Designing a minibinder against a STAS/SEC14 domain-containing protein

The target is a STAS/SEC14 domain-containing protein from Chloroflexota.

Target sequence: MVIRPLEIQNAYATYDETTRIVHVTYRGSLDSEVSSAVYEWLNRLIEMVGAEAIFGQIWDFRNVDQFMPDNLQDARKNSRIMNLKQNTGRFPVAMIVKDYYQEEILRGPMKNVPENTRKAIVHSTKDGLAFLQRWHIDNAPESE

Starting binder sequence: NVDMKLYKKFLSMSKDLLKDEPDVDDEIMKLVEEKVKKIVLKYGKKISDKEFLKIIYDILMFF

All structures and binding effects here are model predictions, so experiments might show something different.

Variant 1. The binder's last residue, Phe63, rests against the target's Ala75 and Leu106. Does Phe63Leu leave the predicted affinity intact? Result: No, predicted affinity actually increases, and this variant becomes the parent sequence. Leu63 lies against the target's Ala75 and Arg76, and its backbone keeps a hydrogen bond to Lys119 while adding one to Ser79. The smaller hydrophobic side chain may let the chain end settle more snugly.

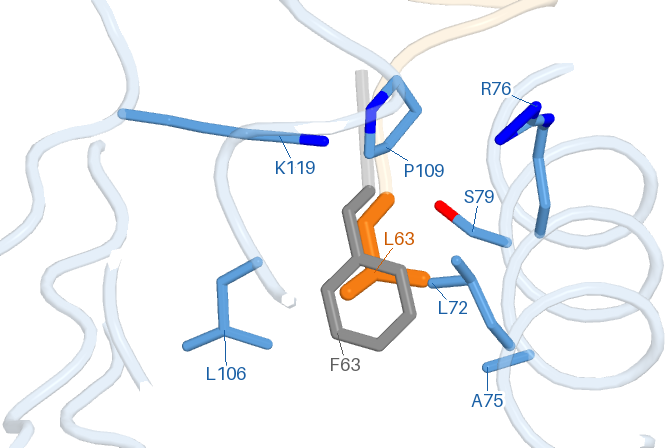
Phe63Leu near Ala75, Arg76, Ser79 and Leu106, with the old side chain gray, the new one orange and target residues blue. Dashes in these pictures mark polar contacts in a single prediction; the text goes by what most predictions agree on, which may be fewer bonds.

Variant 2. Met61, in the binder's third helix, only grazes the target's Arg76 and Pro109. Judge the Met61Val variant: does modelled binding drop? Result: Yes, it is predicted to drop, and the parent sequence stays. Val61 meets the target's Val113, while binder Leu63 trades the target's Ala75 and Arg76 for Tyr39 and Trp59. Valine branches close to the backbone, which may unsettle the end of the helix.

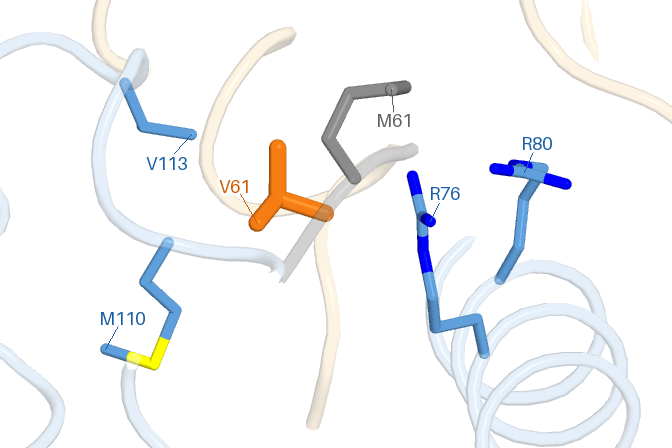
Met61Val with the target's Arg76, Arg80, Met110 and Val113.

Variant 3. Binder Glu27 brushes the target's Lys85, Tyr57 touches its Val113, and Phe62 lies against its Met110, Asn116 and Lys119. Are Glu27Gln, Tyr57Lys and Phe62Leu bad news for binding? Result: No, the prediction is neutral news, and the mutations are not kept. Lys57 reaches the target's Pro114, and Leu62 moves to its Ala75 and Arg76. Binder Met61 takes over the target's Met110 and Val113, perhaps compensating for the missing rings.

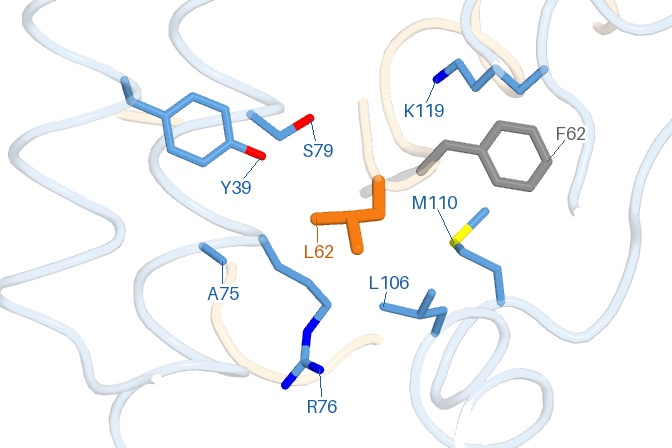
Phe62Leu with the target's Ala75, Arg76, Met110 and Lys119.

Variant 4. Binder Asn1 has no lasting contact, Tyr57 touches the target's Val113, and Asp58 forms salt bridges with its Arg118 and Lys119. Statement: Asn1His, Tyr57Gln and Asp58Asn would impair recognition. True? Result: True, predicted recognition is greatly impaired, so the parent sequence stands. Neither His1 nor Gln57 holds a contact, and Asn58 makes only a backbone hydrogen bond to the target's Arg118. Losing both salt bridges is a likely cause, though no mutation is tested alone.

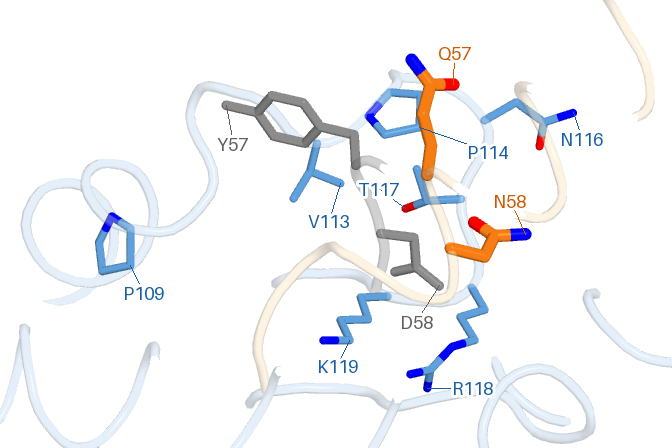
Asp58Asn and Tyr57Gln with the target's Val113, Arg118 and Lys119.

Variant 5. Suppose Phe62Gly removed the binder ring that lies against the target's Met110, Asn116 and Lys119. Would this make a poorer binder? Result: No, it is predicted to be about as good as before, and the parent sequence is unchanged. The Gly62 backbone hydrogen-bonds to the target's Ser79, and binder Asp58 settles against the target's Asn116. The ring appears dispensable.

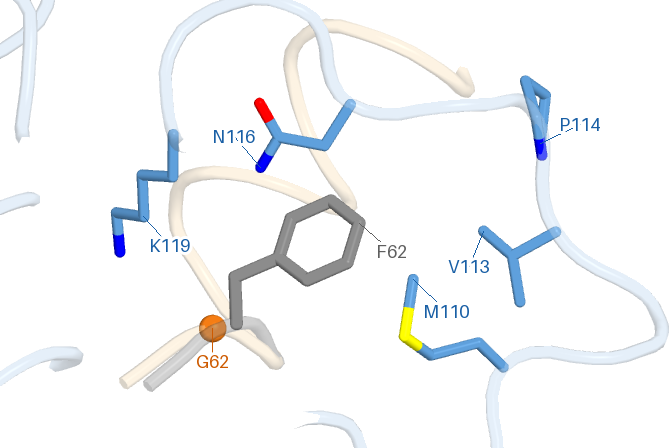
Phe62Gly with the target's Met110, Asn116 and Lys119.

Variant 6. In the binder's third helix, Lys54 touches the target's Pro114, while Ile55 has no regular partner. Do Lys54Val and Ile55Lys, combined with Phe62Gly, favour or disfavour binding? Result: They favour predicted binding, and all three enter the parent sequence. On the target, Val54 still touches Pro114, Lys55 gains a salt bridge with Glu142, and the Gly62 backbone bonds to Ser79. Since Phe62Gly alone is neutral, the gain probably involves the other mutations, plausibly through the new charge pair.

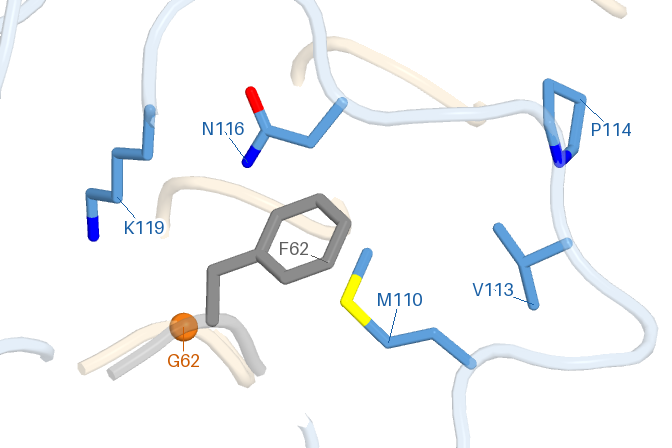
Phe62Gly in this variant, near the target's Met110, Pro114 and Lys119.

Variant 7. Binder Leu18 leans on the target's Arg80, Glu21 pairs with its Arg76 and Arg80, and Leu60 touches its Leu84. Do Leu18Met, Glu21Lys and Leu60Lys leave affinity intact? Result: No, predicted affinity drops sharply, and the variant is discarded. The binder cannot be placed reliably, so its new contacts are unknown. Two added lysines facing an arginine-bearing target helix may be repelled.

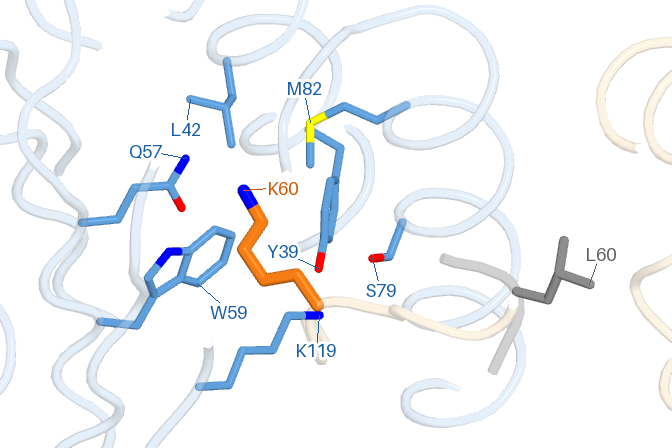
Leu60Lys, overlaid on the parent's pose, with the target's Tyr39, Ser79, Met82 and Lys119.

Variant 8. Binder Leu18 and Glu21 both engage the target's Arg80, while Lys42 in the second helix hardly reaches its Glu142. Judge the variant with Leu18Trp, Glu21Gln and Lys42Tyr: does binding drop? Result: Yes, computed binding drops steeply, and the parent sequence stays. Trp18 covers the target's Arg80 and Leu84, Gln21 only skims Arg80, and Tyr42 finds no stable partner. The lost Glu21 salt bridges may be responsible, as may crowding by tryptophan.

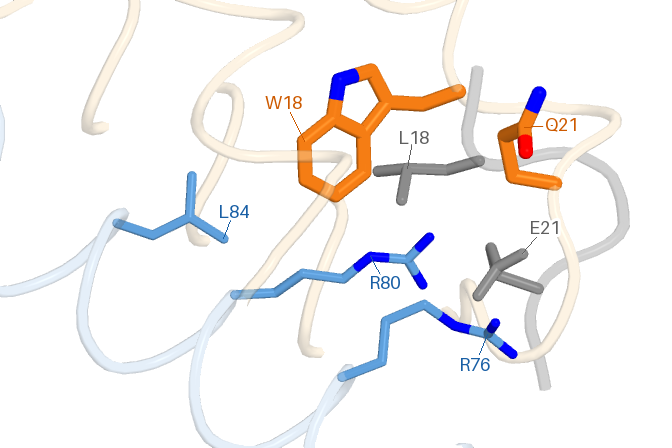
Leu18Trp and Glu21Gln with the target's Arg76, Arg80 and Leu84.

Variant 9. Binder Glu21 pairs with the target's Arg76 and Arg80, Asp58 pairs with its Arg118 and Lys119, and Val54 touches its Pro114. Are Glu21Lys, Val54Leu and Asp58Asn bad news for binding? Result: Yes, predicted binding suffers badly, and none is kept. All three new side chains make only glancing contacts. Removing two acids from a positively charged site probably explains much of the loss.

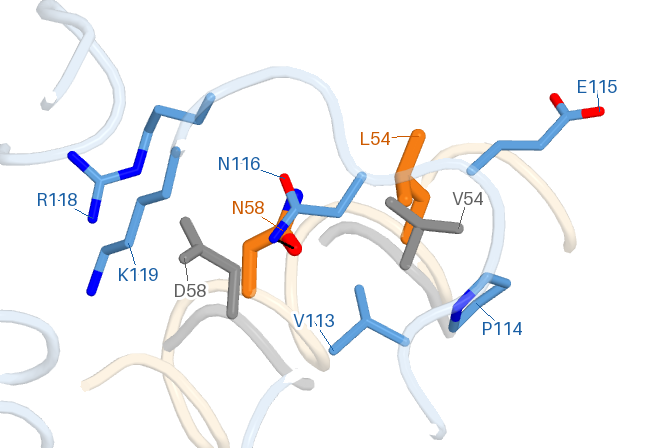
Asp58Asn and Val54Leu with the target's Pro114, Asn116, Arg118 and Lys119.

Variant 10. In the binder's second helix, Leu31 and Lys35 press on the target's Leu84, and Lys35 also hydrogen-bonds to the target backbone at Asn83 and Gln86. Binder Val54 touches the target's Pro114. Statement: Leu31Val, Lys35Tyr and Val54Gln would impair recognition. True? Result: True, modelled recognition is severely impaired, and the parent sequence stands. No trustworthy arrangement of the complex emerges, so disrupted packing around Leu84 is only a guess.

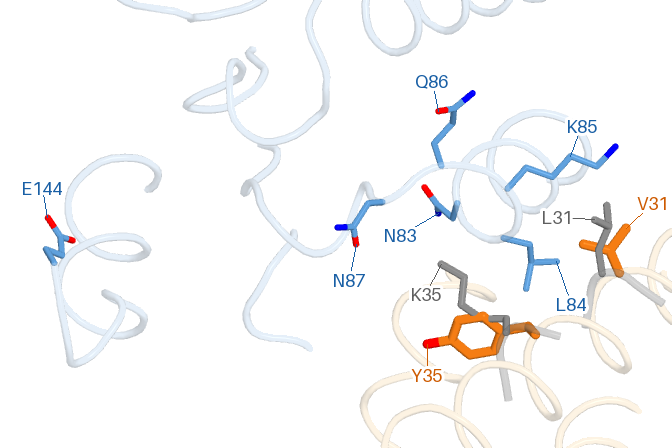
Lys35Tyr and Leu31Val with the target's Asn83, Leu84, Lys85 and Gln86.

Variant 11. Binder Val54 and Leu60 touch the target's Pro114 and Leu84 respectively, and the Met61 backbone bonds to its Arg76. Suppose Val54Phe, Leu60Thr and Met61Trp were present. Would this make a poorer binder? Result: Yes, a far poorer one is predicted, and it is set aside. The binder shifts on the target: Phe54 keeps Pro114, Thr60 moves to Ser79, and Trp61 meets Leu72 and Pro109. Redistributing bulk along the third helix may prevent it from seating as before.

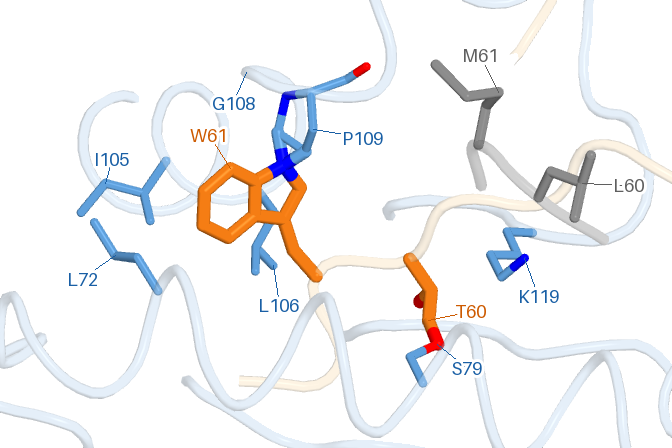
Met61Trp and Leu60Thr near the target's Leu72, Ser79 and Pro109, with the parent overlaid on the variant's pose.

Variant 12. Ile28, in the binder's second helix, lightly touches the target's Arg80 and Leu84. Does Ile28Asp favour or disfavour binding? Result: It disfavours predicted binding and is not kept. Asp28 gains a salt bridge with the target's Lys77, but binder Met61 loses its backbone bond to the target's Arg76. Aspartate suits helices and hydrophobic surroundings poorly, which may outweigh the added charge pair.

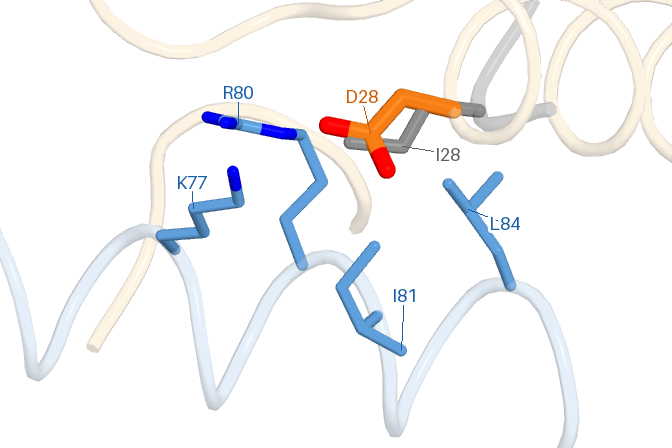
Ile28Asp with the target's Lys77, Arg80, Ile81 and Leu84.

Variant 13. Binder Tyr57 hydrogen-bonds to the target's Pro109 backbone and lies against its Met110 and Val113. Does Tyr57His leave affinity intact? Result: Yes, predicted affinity is essentially intact, though the parent sequence keeps tyrosine. His57 retains only the Val113 contact, suggesting that a smaller ring suffices here and that the tyrosine's hydrogen bond is optional.

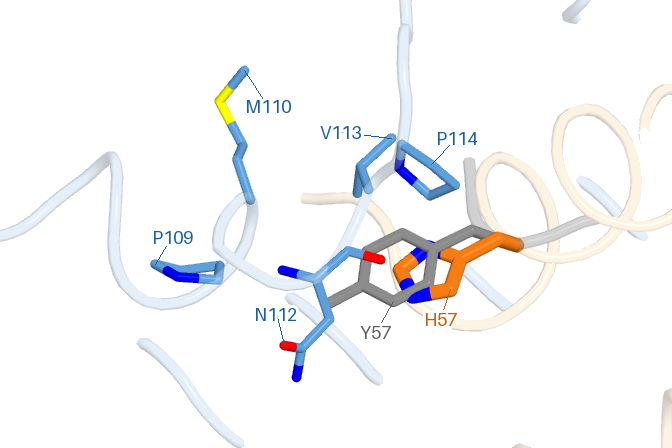
Tyr57His with the target's Pro109, Met110 and Val113.

Variant 14. Binder Lys38 has no persistent contact, Lys50 grazes the target's Pro114, and Leu60 touches its Leu84. Judge the variant with Lys38Asp, Lys50Arg and Leu60His: does binding drop? Result: No, predicted binding climbs, and all three join the parent sequence. Arg50 forms a salt bridge with the target's Glu115 and a hydrogen bond to its Asn112 backbone. His60 lies against both Arg80 and Leu84 of the target, while Asp38 has no regular partner. Either set of new contacts could explain the gain.

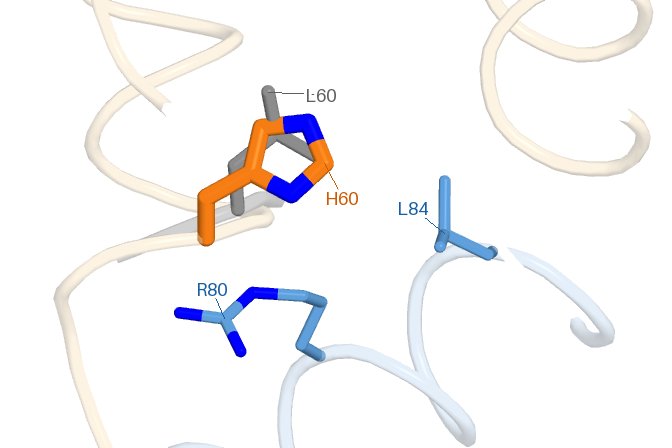
Leu60His with the target's Arg80 and Leu84.

Variant 15. Ile59, in the binder's third helix, nestles against the target's Asn83 and Leu84. Is Ile59Tyr bad news for binding? Result: Yes, modelled binding suffers heavily, so isoleucine stays. The binder changes position, and Tyr59 lies among the target's Arg76, Ser79, Arg80 and Pro109, while binder Leu18, Glu21 and Arg50 each lose a contact. The ring is probably too large for the original niche.

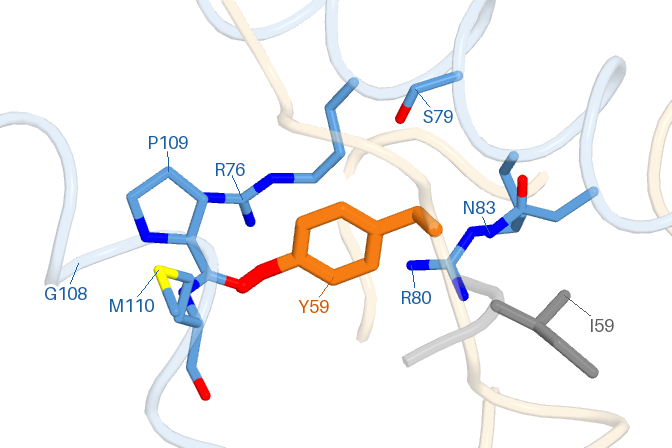
Ile59Tyr with the target's Arg76, Ser79, Arg80, Asn83 and Pro109.

Variant 16. Pro22, in the loop after the binder's first helix, touches the target's Gln73. Statement: Pro22His would impair recognition. True? Result: True, recognition is predicted to be impaired, and proline stays. His22 holds no contact, and binder Leu18 and Glu21 no longer press against the target's Arg80. Proline's rigidity may help keep this loop in place.

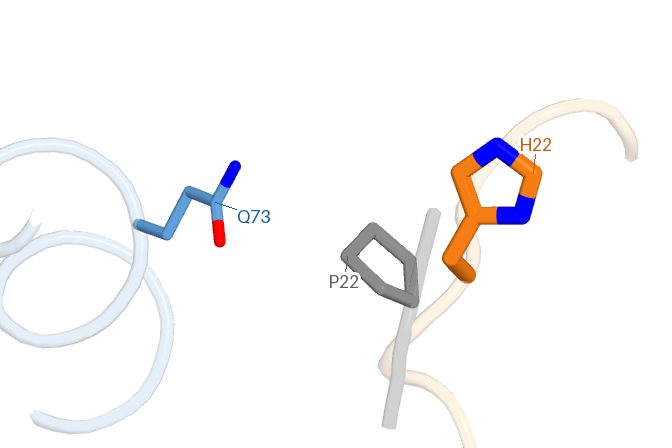
Pro22His with the target's Gln73.

Variant 17. Binder Tyr57 now spreads across the target's Pro109, Asn112 and Val113. Suppose Tyr57Leu were present. Would this make a poorer binder? Result: Yes, a much poorer one is expected, and the parent sequence stands. Leu57 touches the target's Pro114 instead, and the binder moves. A flat ring may fit this surface better, but an earlier parent tolerates lysine here alongside other mutations, so the preference seems to depend on context.

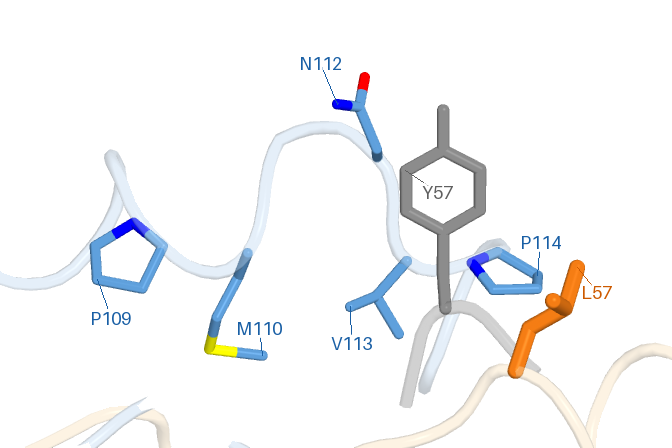
Tyr57Leu with the target's Pro109, Asn112, Val113 and Pro114.

Variant 18. Binder Tyr43 hydrogen-bonds to the target's Glu142, while Tyr57 and Met61 both touch its Pro109. Do Tyr43Asp, Tyr57His and Met61Val favour or disfavour binding? Result: They strongly disfavour predicted binding and are dropped. On the target, Asp43 finds no partner, His57 touches Val113 and bonds to Asn116 and the Lys111 backbone, and Val61 meets Met110. In earlier parents, Tyr57His alone is neutral and Met61Val alone is harmful, so suspicion falls on the valine and the lost Glu142 bond.

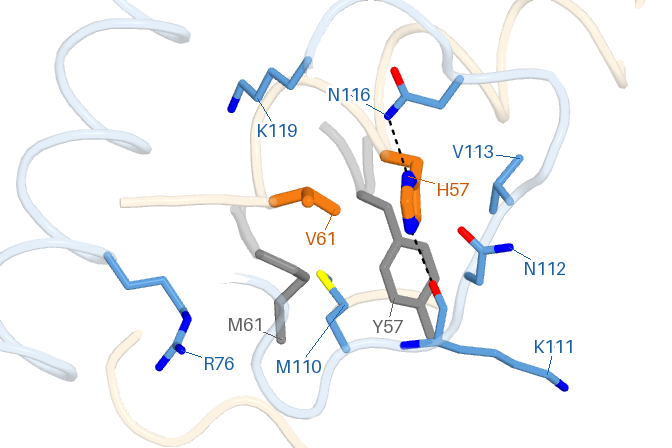
Tyr57His and Met61Val with the target's Met110, Lys111, Val113 and Asn116.

The best design overall is variant 14, which is predicted to bind far better than the starting sequence and has a confidently modelled interface. It carries Lys38Asp, Lys50Arg, Lys54Val, Ile55Lys, Leu60His, Phe62Gly and Phe63Leu.

Final binder sequence: NVDMKLYKKFLSMSKDLLKDEPDVDDEIMKLVEEKVKDIVLKYGKKISDREFLVKIYDIHMGL

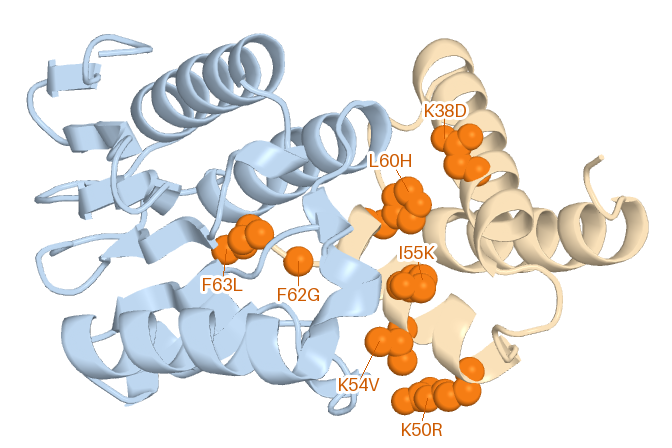
The whole final complex, with the target pale blue, the binder pale orange and side chains that differ from the start as orange spheres.

The predictions favour a binder that matches this target's charges locally. Binder Glu21 pairs with the target's Arg80, and Asp58 with its Arg118 and Lys119. Every variant that replaces either acid fares far worse, although always with other mutations present. Basic side chains at binder positions 50 and 55 reach the target's Glu115 and Glu142, and each arrives as part of an improved combination.

The predictions also favour close packing around the target's Leu84, supplied by binder Leu31, Val32, Lys35, Ile59 and His60. Elsewhere in the binder, they support proline at 22, a hydrophobic side chain at 28, tyrosine or possibly histidine at 57, methionine over valine at 61, and leucine over phenylalanine at 63. Position 62 needs no side chain.

The single changes to avoid are tyrosine at 59, leucine at 57, valine at 61, aspartate at 28 and histidine at 22. Several of these make new contacts yet weaken predicted binding, so weigh each added contact against those it displaces.